Nanobody recognition of a Fido domain-containing protein

The target was a Fido domain-containing protein from Nitrosotenuis: MQEIRYIDRQRIIDINKKIIRLWNARHTDRLESVNVGTDRIDGVLQIVVSAGNDLPFENMIIEKAAYLVGGLAWAQAFSGGNKRTAVLSCSLFLSQNGHRLNIPDDENPQLRQLLYDIQEERSEINRQIIEKIILYITKHISVV

The starting nanobody was: EVQLVESGGGLVQAGGSLRLSCVASGIDASITIQAWYRQPPGNERDWVATIYYGATDYADSVKGRFTVSRDNAKNTLYLQMNSLEPEDTATYYCWDYAYKIWGQGTLVTVSS

In silico complex, binder last:
């Protein structure tokens, strides 16, 4: 019935480029380059497409959002800005599907810790951490 | 016909315990995000606890005293409330995020 509006690889790359550009403007003595593992991004997007399809629509959106942010942080497809790219990509995905993720501008310590934790297991995406990310998103989301 | 029906409320002395139940019908609650909220007299509805599969989260005011759980075979959400205080007096509601439905509520009164 309702159609999911996904974000694509190029949009995620463009988000990361902006993050790196802003970082480089402030740290001219330690420039970061944009290096993109496109296969890793595609792998995450395939997981997002597959996630939550057996759930009611609102749960499905949250599952997909959690795998997007958790998956991008986990995959570390970029040389830098992986967590920030993941959060902004997740916010955009939710926005395209009628939701706002309400995070304070400079402080999201709960989410940052979850994204740090999901990076610790390198062999696979940790489902228990995805479930905690789902509860975080549910707590901080509103309908627009 | 999707319904959430709370039960288990009542009058209890401070320091006591109660267990609330929320029976879901018409949905499979084992795959949805569910929560407990409470509305103290004359106040707004406040979040209490949320559960999804094995993950739980609690409001600071109830951590260590309240436990949310689910029995999937009975399609039932529980709230175990221990060390009750008069400020826990409220109508308690269950909520299903996926279907955006509330139960009717069950009143808990904690006397000093």

The site was largely helical. The target's Ile62, Ile134, Leu135 and Thr138 offered a mostly nonpolar surface, accompanied by polar Glu58, Asn59, Glu63, Glu131 and Lys139 and a loop bearing Leu55 and Pro56. The nanobody met it with all three CDR loops and framework Trp47. All structures and binding outcomes here were computed, not measured. Numbering is sequential along each chain, not by an antibody scheme. Each design was made by mutating the best nanobody so far, called the reference, and was compared with it.

The Thr50Ile, Tyr53His design looked like a better binder in the prediction and became the reference. In CDR2, Thr50 had only grazed the target's Leu135, whereas Ile50 packed against Leu135, Thr138 and Lys139. His53 lay against target Glu131, as tyrosine had. The added nonpolar packing was the likelier benefit, although the mutations were not separated.

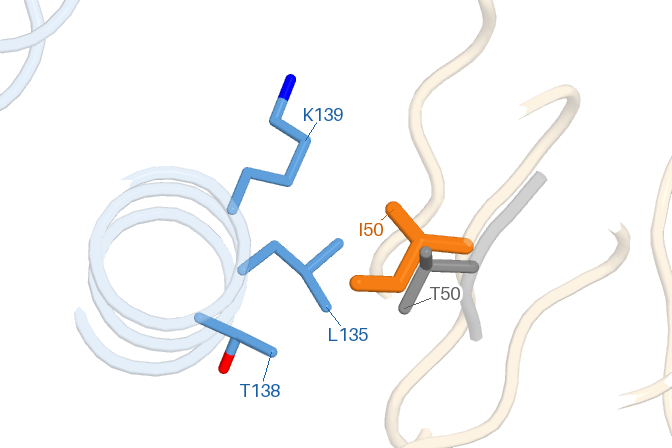
Thr50Ile beside target Leu135, Thr138 and Lys139, with the old side chain gray, the new one orange and target residues blue. Throughout, dashed lines are the polar contacts of just the one model drawn; some don't hold up in repeat predictions, and the text doesn't count them.

With Ala55Leu, Thr56Lys and Tyr97Phe, predicted engagement of the target waned sharply. The binder's Leu55 touched the same residues as alanine, and Lys56 remained peripheral. Phe97 in CDR3 reached beyond target Thr138 to Glu58, Ile62 and Ile141, while the binder's Tyr52 lost its packing on target Glu63. These contacts did not explain so large a decline.

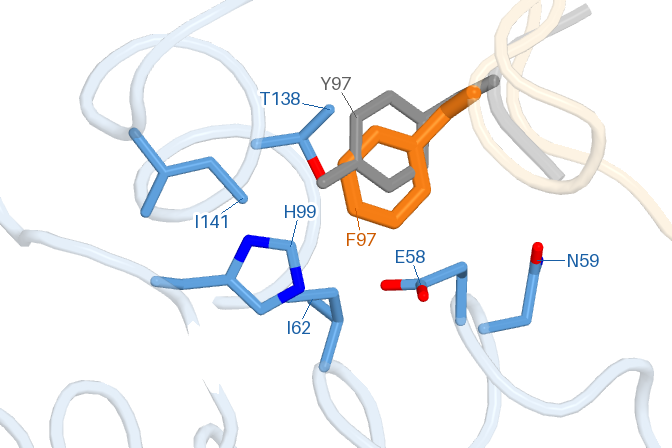
Tyr97Phe with target Glu58, Ile62, Thr138 and Ile141.

Predicted affinity after His53Tyr and Thr56Val stood below that of the reference. Histidine had packed on target Glu131, but the restored tyrosine only brushed it, and position 56 still hardly reached the target. The larger ring may have fitted less well here.

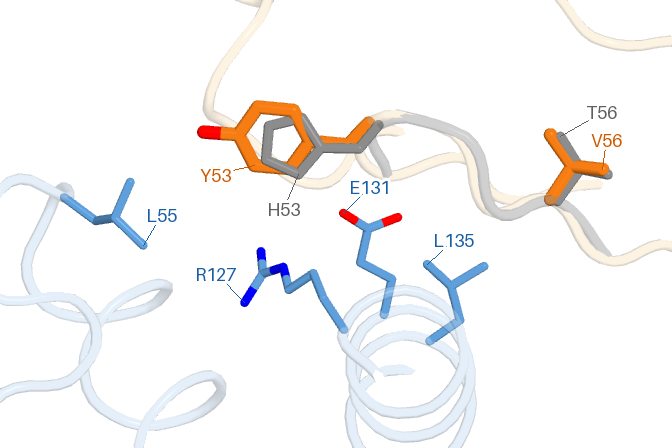
His53Tyr and Thr56Val with target Leu55, Arg127, Glu131 and Leu135.

The design combining Ile33Phe, Ile50Met, Thr56Asp and Asp57Asn was predicted to bind far worse. No reliable binding arrangement emerged. It replaced two isoleucines that had packed around target Thr138 and removed the charge that paired with target Lys139. Any of these changes could have been responsible.

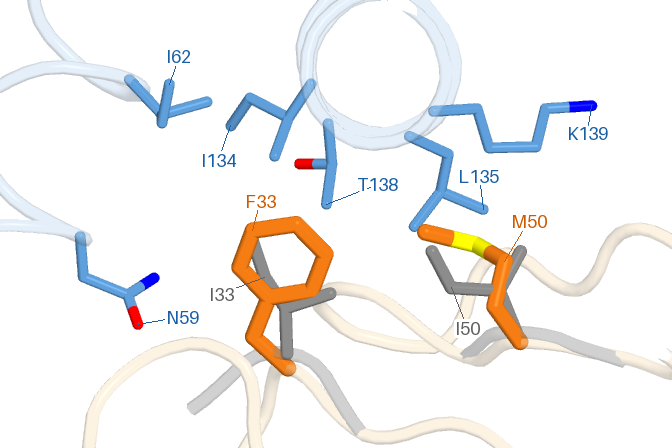
Ile33Phe and Ile50Met, laid onto the reference pose, near target Asn59, Ile134, Leu135 and Thr138.

After Ile50Thr and His53Glu, modelled engagement fell steeply. The placement of the nanobody again became uncertain. Threonine presumably surrendered the isoleucine's packing, and Glu53 would have brought a negative charge close to the target's Glu131.

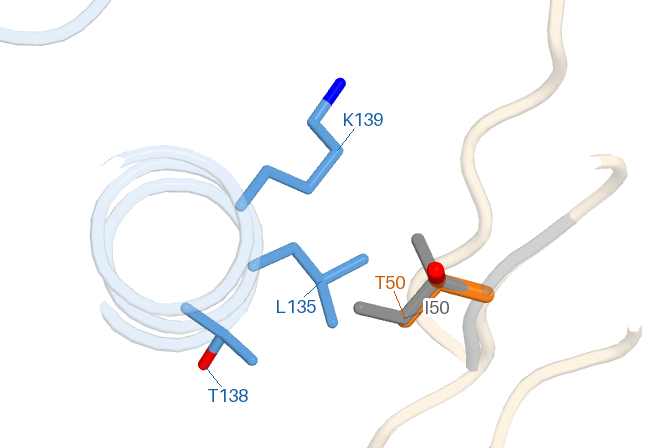
Ile50Thr, laid onto the reference pose, with target Leu135, Thr138 and Lys139.

Ile50Thr with Tyr52Phe left expected affinity far below that of the reference. Thr50 kept only a glancing contact with target Leu135. Phe52 still packed on target Ile134 but, lacking a hydroxyl, lost the hydrogen bond to Glu63. The two losses could not be weighed separately.

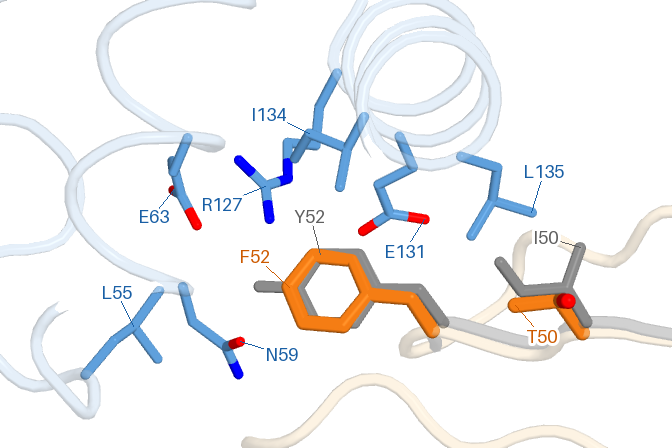
Tyr52Phe and Ile50Thr with target Glu63, Ile134 and Leu135.

The Ile31Leu, Ile33Leu, His53Asn, Thr56Ala design appeared in the model to be a much poorer binder. In CDR1, Leu31 gave up packing on target Leu55 and Pro56, though its backbone bonded to Asn59, and Leu33 exchanged target Asn59 for Ile62. Asn53 gained a hydrogen bond to target Glu131, and Ala56 stayed peripheral. Leucine branches farther from the backbone than isoleucine, so shape may have mattered despite their similar hydrophobicity.

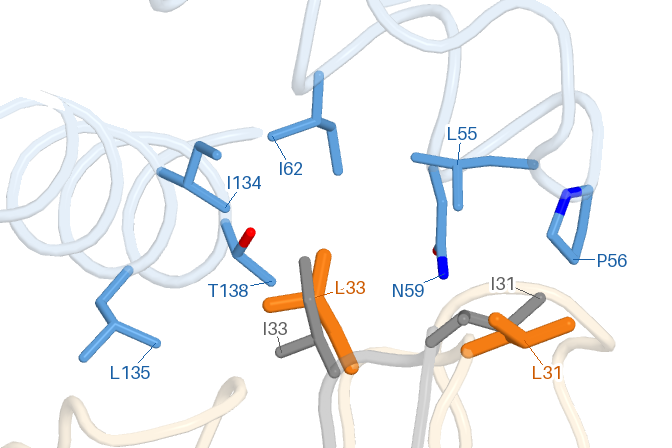
Ile33Leu and Ile31Leu with target Leu55, Pro56, Asn59, Ile62 and Ile134.

With Ile31Arg, Tyr52Phe, Thr56Val and Tyr97Asn, predicted engagement intensified, and this design became the reference. Arg31 traded nonpolar packing for a hydrogen bond to the backbone of target Asp54. Asn97 kept contact with target Thr138 and hydrogen-bonded to Asn59, as the backbone of binder Ile33 now did too. Phe52 lost target Glu63 but packed on Leu55 and Ile134, while Val56 contributed little contact. The new polar bonds plausibly helped, and the Tyr52 hydroxyl was evidently dispensable in this setting.

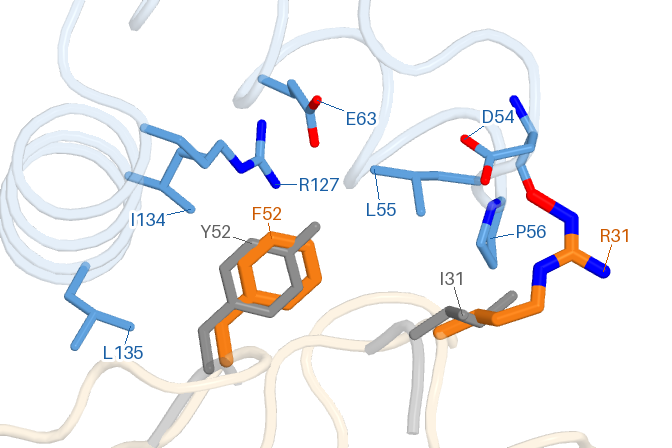
Tyr52Phe and Ile31Arg with target Asp54, Leu55, Glu63 and Ile134.

Computed affinity after Ile33Val, Ile51Val, Asp57Val and Asn97Ile dropped far below that of the reference. The complex could not be modelled with confidence. Position 51 had been marginal, but the other mutations shortened a central packing residue and removed the side chains that bonded to target Lys139 and Asn59.

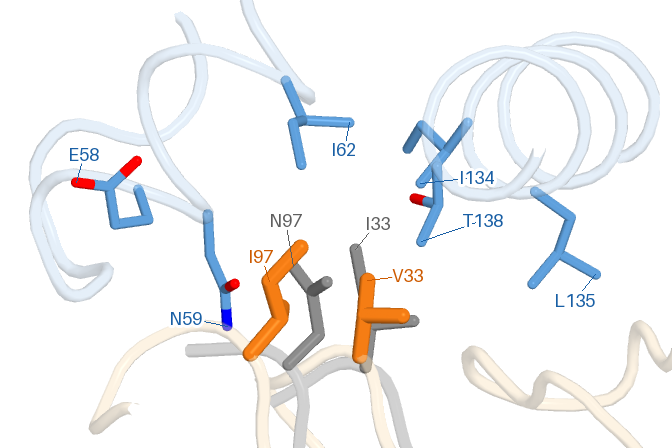
Ile33Val and Asn97Ile with target Asn59, Ile62, Ile134 and Thr138.

The Ile50Thr, His53Arg, Asn97Lys design looked like a worse binder in the prediction. Lys97 and Arg31 formed salt bridges with target Glu58 and Glu63, respectively, and Arg53 packed on target Glu131. However, the hydrogen bonds to target Asp54, Asn59 and Arg127 disappeared, along with most packing at binder position 50. The new charge pairs apparently did not compensate.

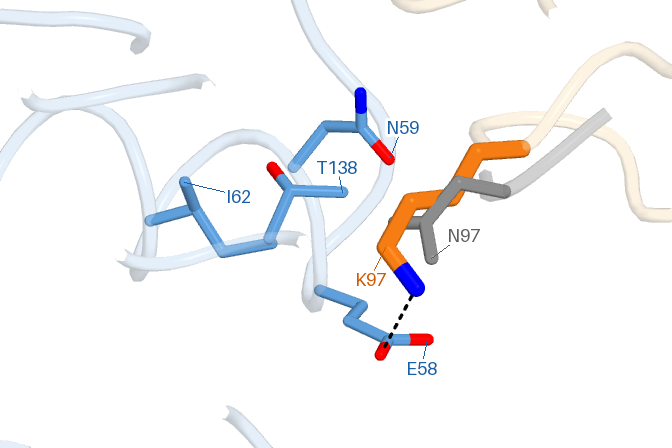
Asn97Lys with target Glu58, Asn59, Ile62 and Thr138.

Modelled engagement weakened with Ile50Ser, Tyr99Ala and Lys100Arg. Ser50 reached target Leu135 but not Thr138 or Lys139, and Ala99 lost the ring's contact with target Pro56. Arg100 made a salt bridge to target Glu58, but the lost packing probably counted for more.

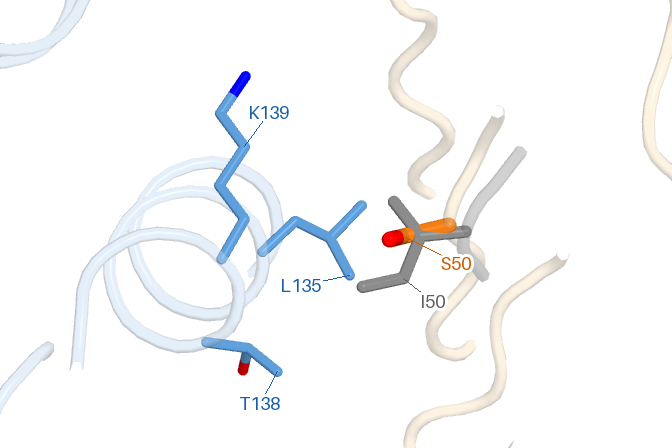
Ile50Ser with target Leu135, Thr138 and Lys139.

Ile33Ala, His53Thr and Ala98Phe put predicted affinity far beneath that of the reference. No dependable pose was found. Ala33 could hardly have spanned target Asn59, Ile62, Ile134 and Thr138 as isoleucine had. Phe98 may also have crowded target Pro56, and Thr53 replaced the histidine bonded to target Arg127.

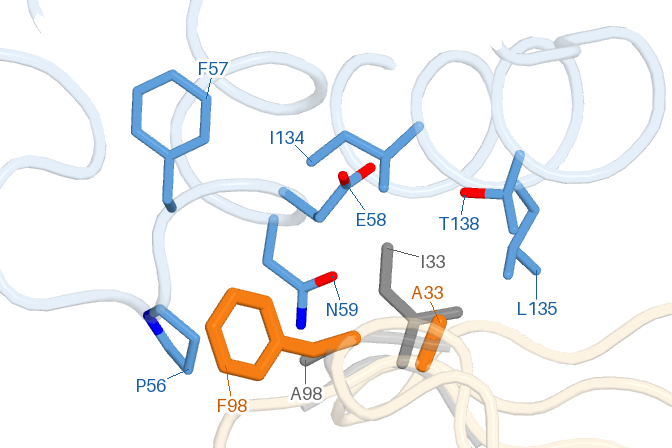
Ile33Ala and Ala98Phe with target Pro56, Asn59, Ile134 and Thr138.

The Ala29Val, Thr32Ala, His53Gly design was predicted to bind better and became the reference. Val29 made no lasting contact, Ala32 lost threonine's packing on target Pro56, and Gly53 gave up the bond to target Arg127. Elsewhere some contacts lapsed, but the binder's Phe52 gained packing on target Glu131, and its Trp95 on Thr138. Smaller side chains may have let the loops settle differently, though the contacts offered no clear explanation.

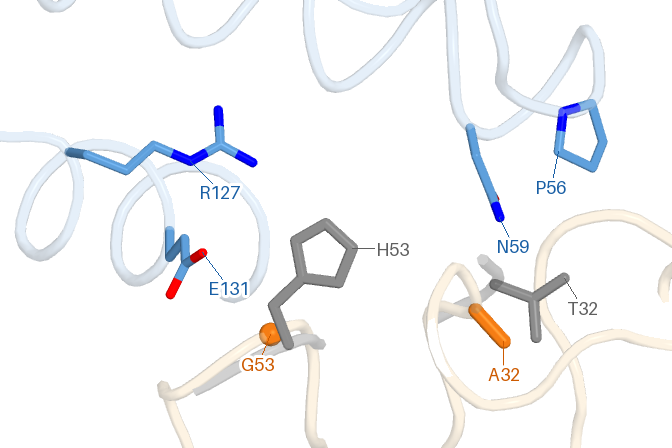
His53Gly and Thr32Ala with target Pro56, Asn59, Arg127 and Glu131.

With Arg31Gln, Gly53Ala, Gly54Val and Lys100Arg, predicted engagement waned. Neutral Gln31 lost the hydrogen bond and salt bridge that arginine had by then formed with target Asp54. Ala53, like glycine, only skimmed target Glu131, and Val54 lost a backbone hydrogen bond to it. A salt bridge from Arg100 to target Glu58 seemingly failed to offset these losses.

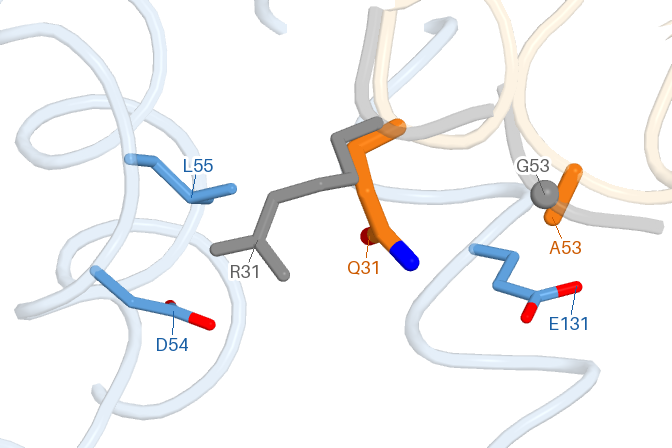
Arg31Gln and Gly53Ala with target Asp54, Leu55 and Glu131.

Expected affinity after Arg31Ile, Phe52Tyr and Gly54Val stood about level with that of the reference, which was retained. Ile31 lost the bonds to target Asp54 but still packed on Leu55. Tyr52 added hydrogen bonds to target Glu63 and Arg127, and Lys100 formed a salt bridge with target Glu58, perhaps balancing the loss. Val54 kept the backbone bond to target Glu131, so valine did not by itself prevent that contact.

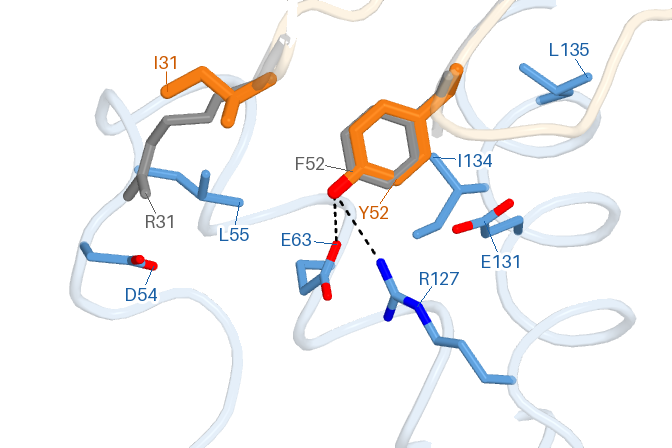
Phe52Tyr and Arg31Ile with target Asp54, Leu55, Glu63 and Arg127.

The best design overall carried Ala29Val, Ile31Arg, Thr32Ala, Thr50Ile, Tyr52Phe, Tyr53Gly, Thr56Val and Tyr97Asn. It had a confidently modelled interface and was predicted to bind far better than the starting nanobody.

Its sequence was: EVQLVESGGGLVQAGGSLRLSCVASGIDVSRAIQAWYRQPPGNERDWVAIIFGGAVDYADSVKGRFTVSRDNAKNTLYLQMNSLEPEDTATYYCWDNAYKIWGQGTLVTVSS

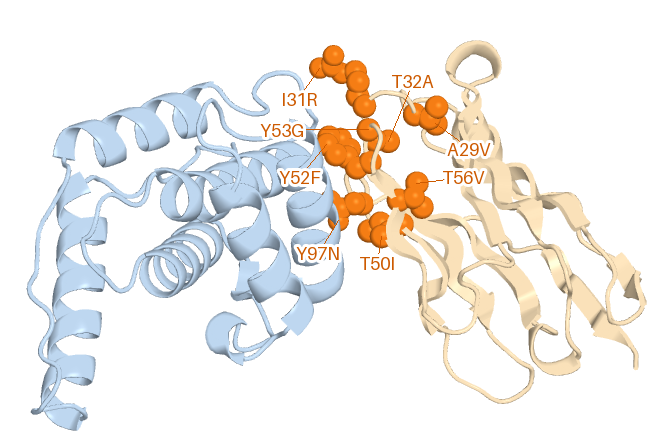
The whole complex, with the target pale blue, the nanobody pale orange and side chains differing from the start as orange spheres.

The predictions favored a nonpolar core built on binder Ile33 and Ile50, covering target Ile62, Ile134, Leu135 and Thr138, with phenylalanine or tyrosine at binder position 52 against target Ile134. Around it they favored Asp57 paired with target Lys139, the short amide of Asn97 bonded to target Asn59, and Arg31 reaching target Asp54, although Ile31 served comparably alongside Tyr52 and Val54. The best design also kept small residues at binder positions 53, 55 and 98, with Trp47 and Trp95 packing on target Lys139 and Thr138.

The changes to avoid were replacing either core isoleucine, removing the charge of Asp57 and, more tentatively, placing an acid opposite target Glu131. Extra salt bridges did not rescue designs that had lost core packing. Because every design carried several mutations, these preferences rested on patterns across designs rather than on isolated effects.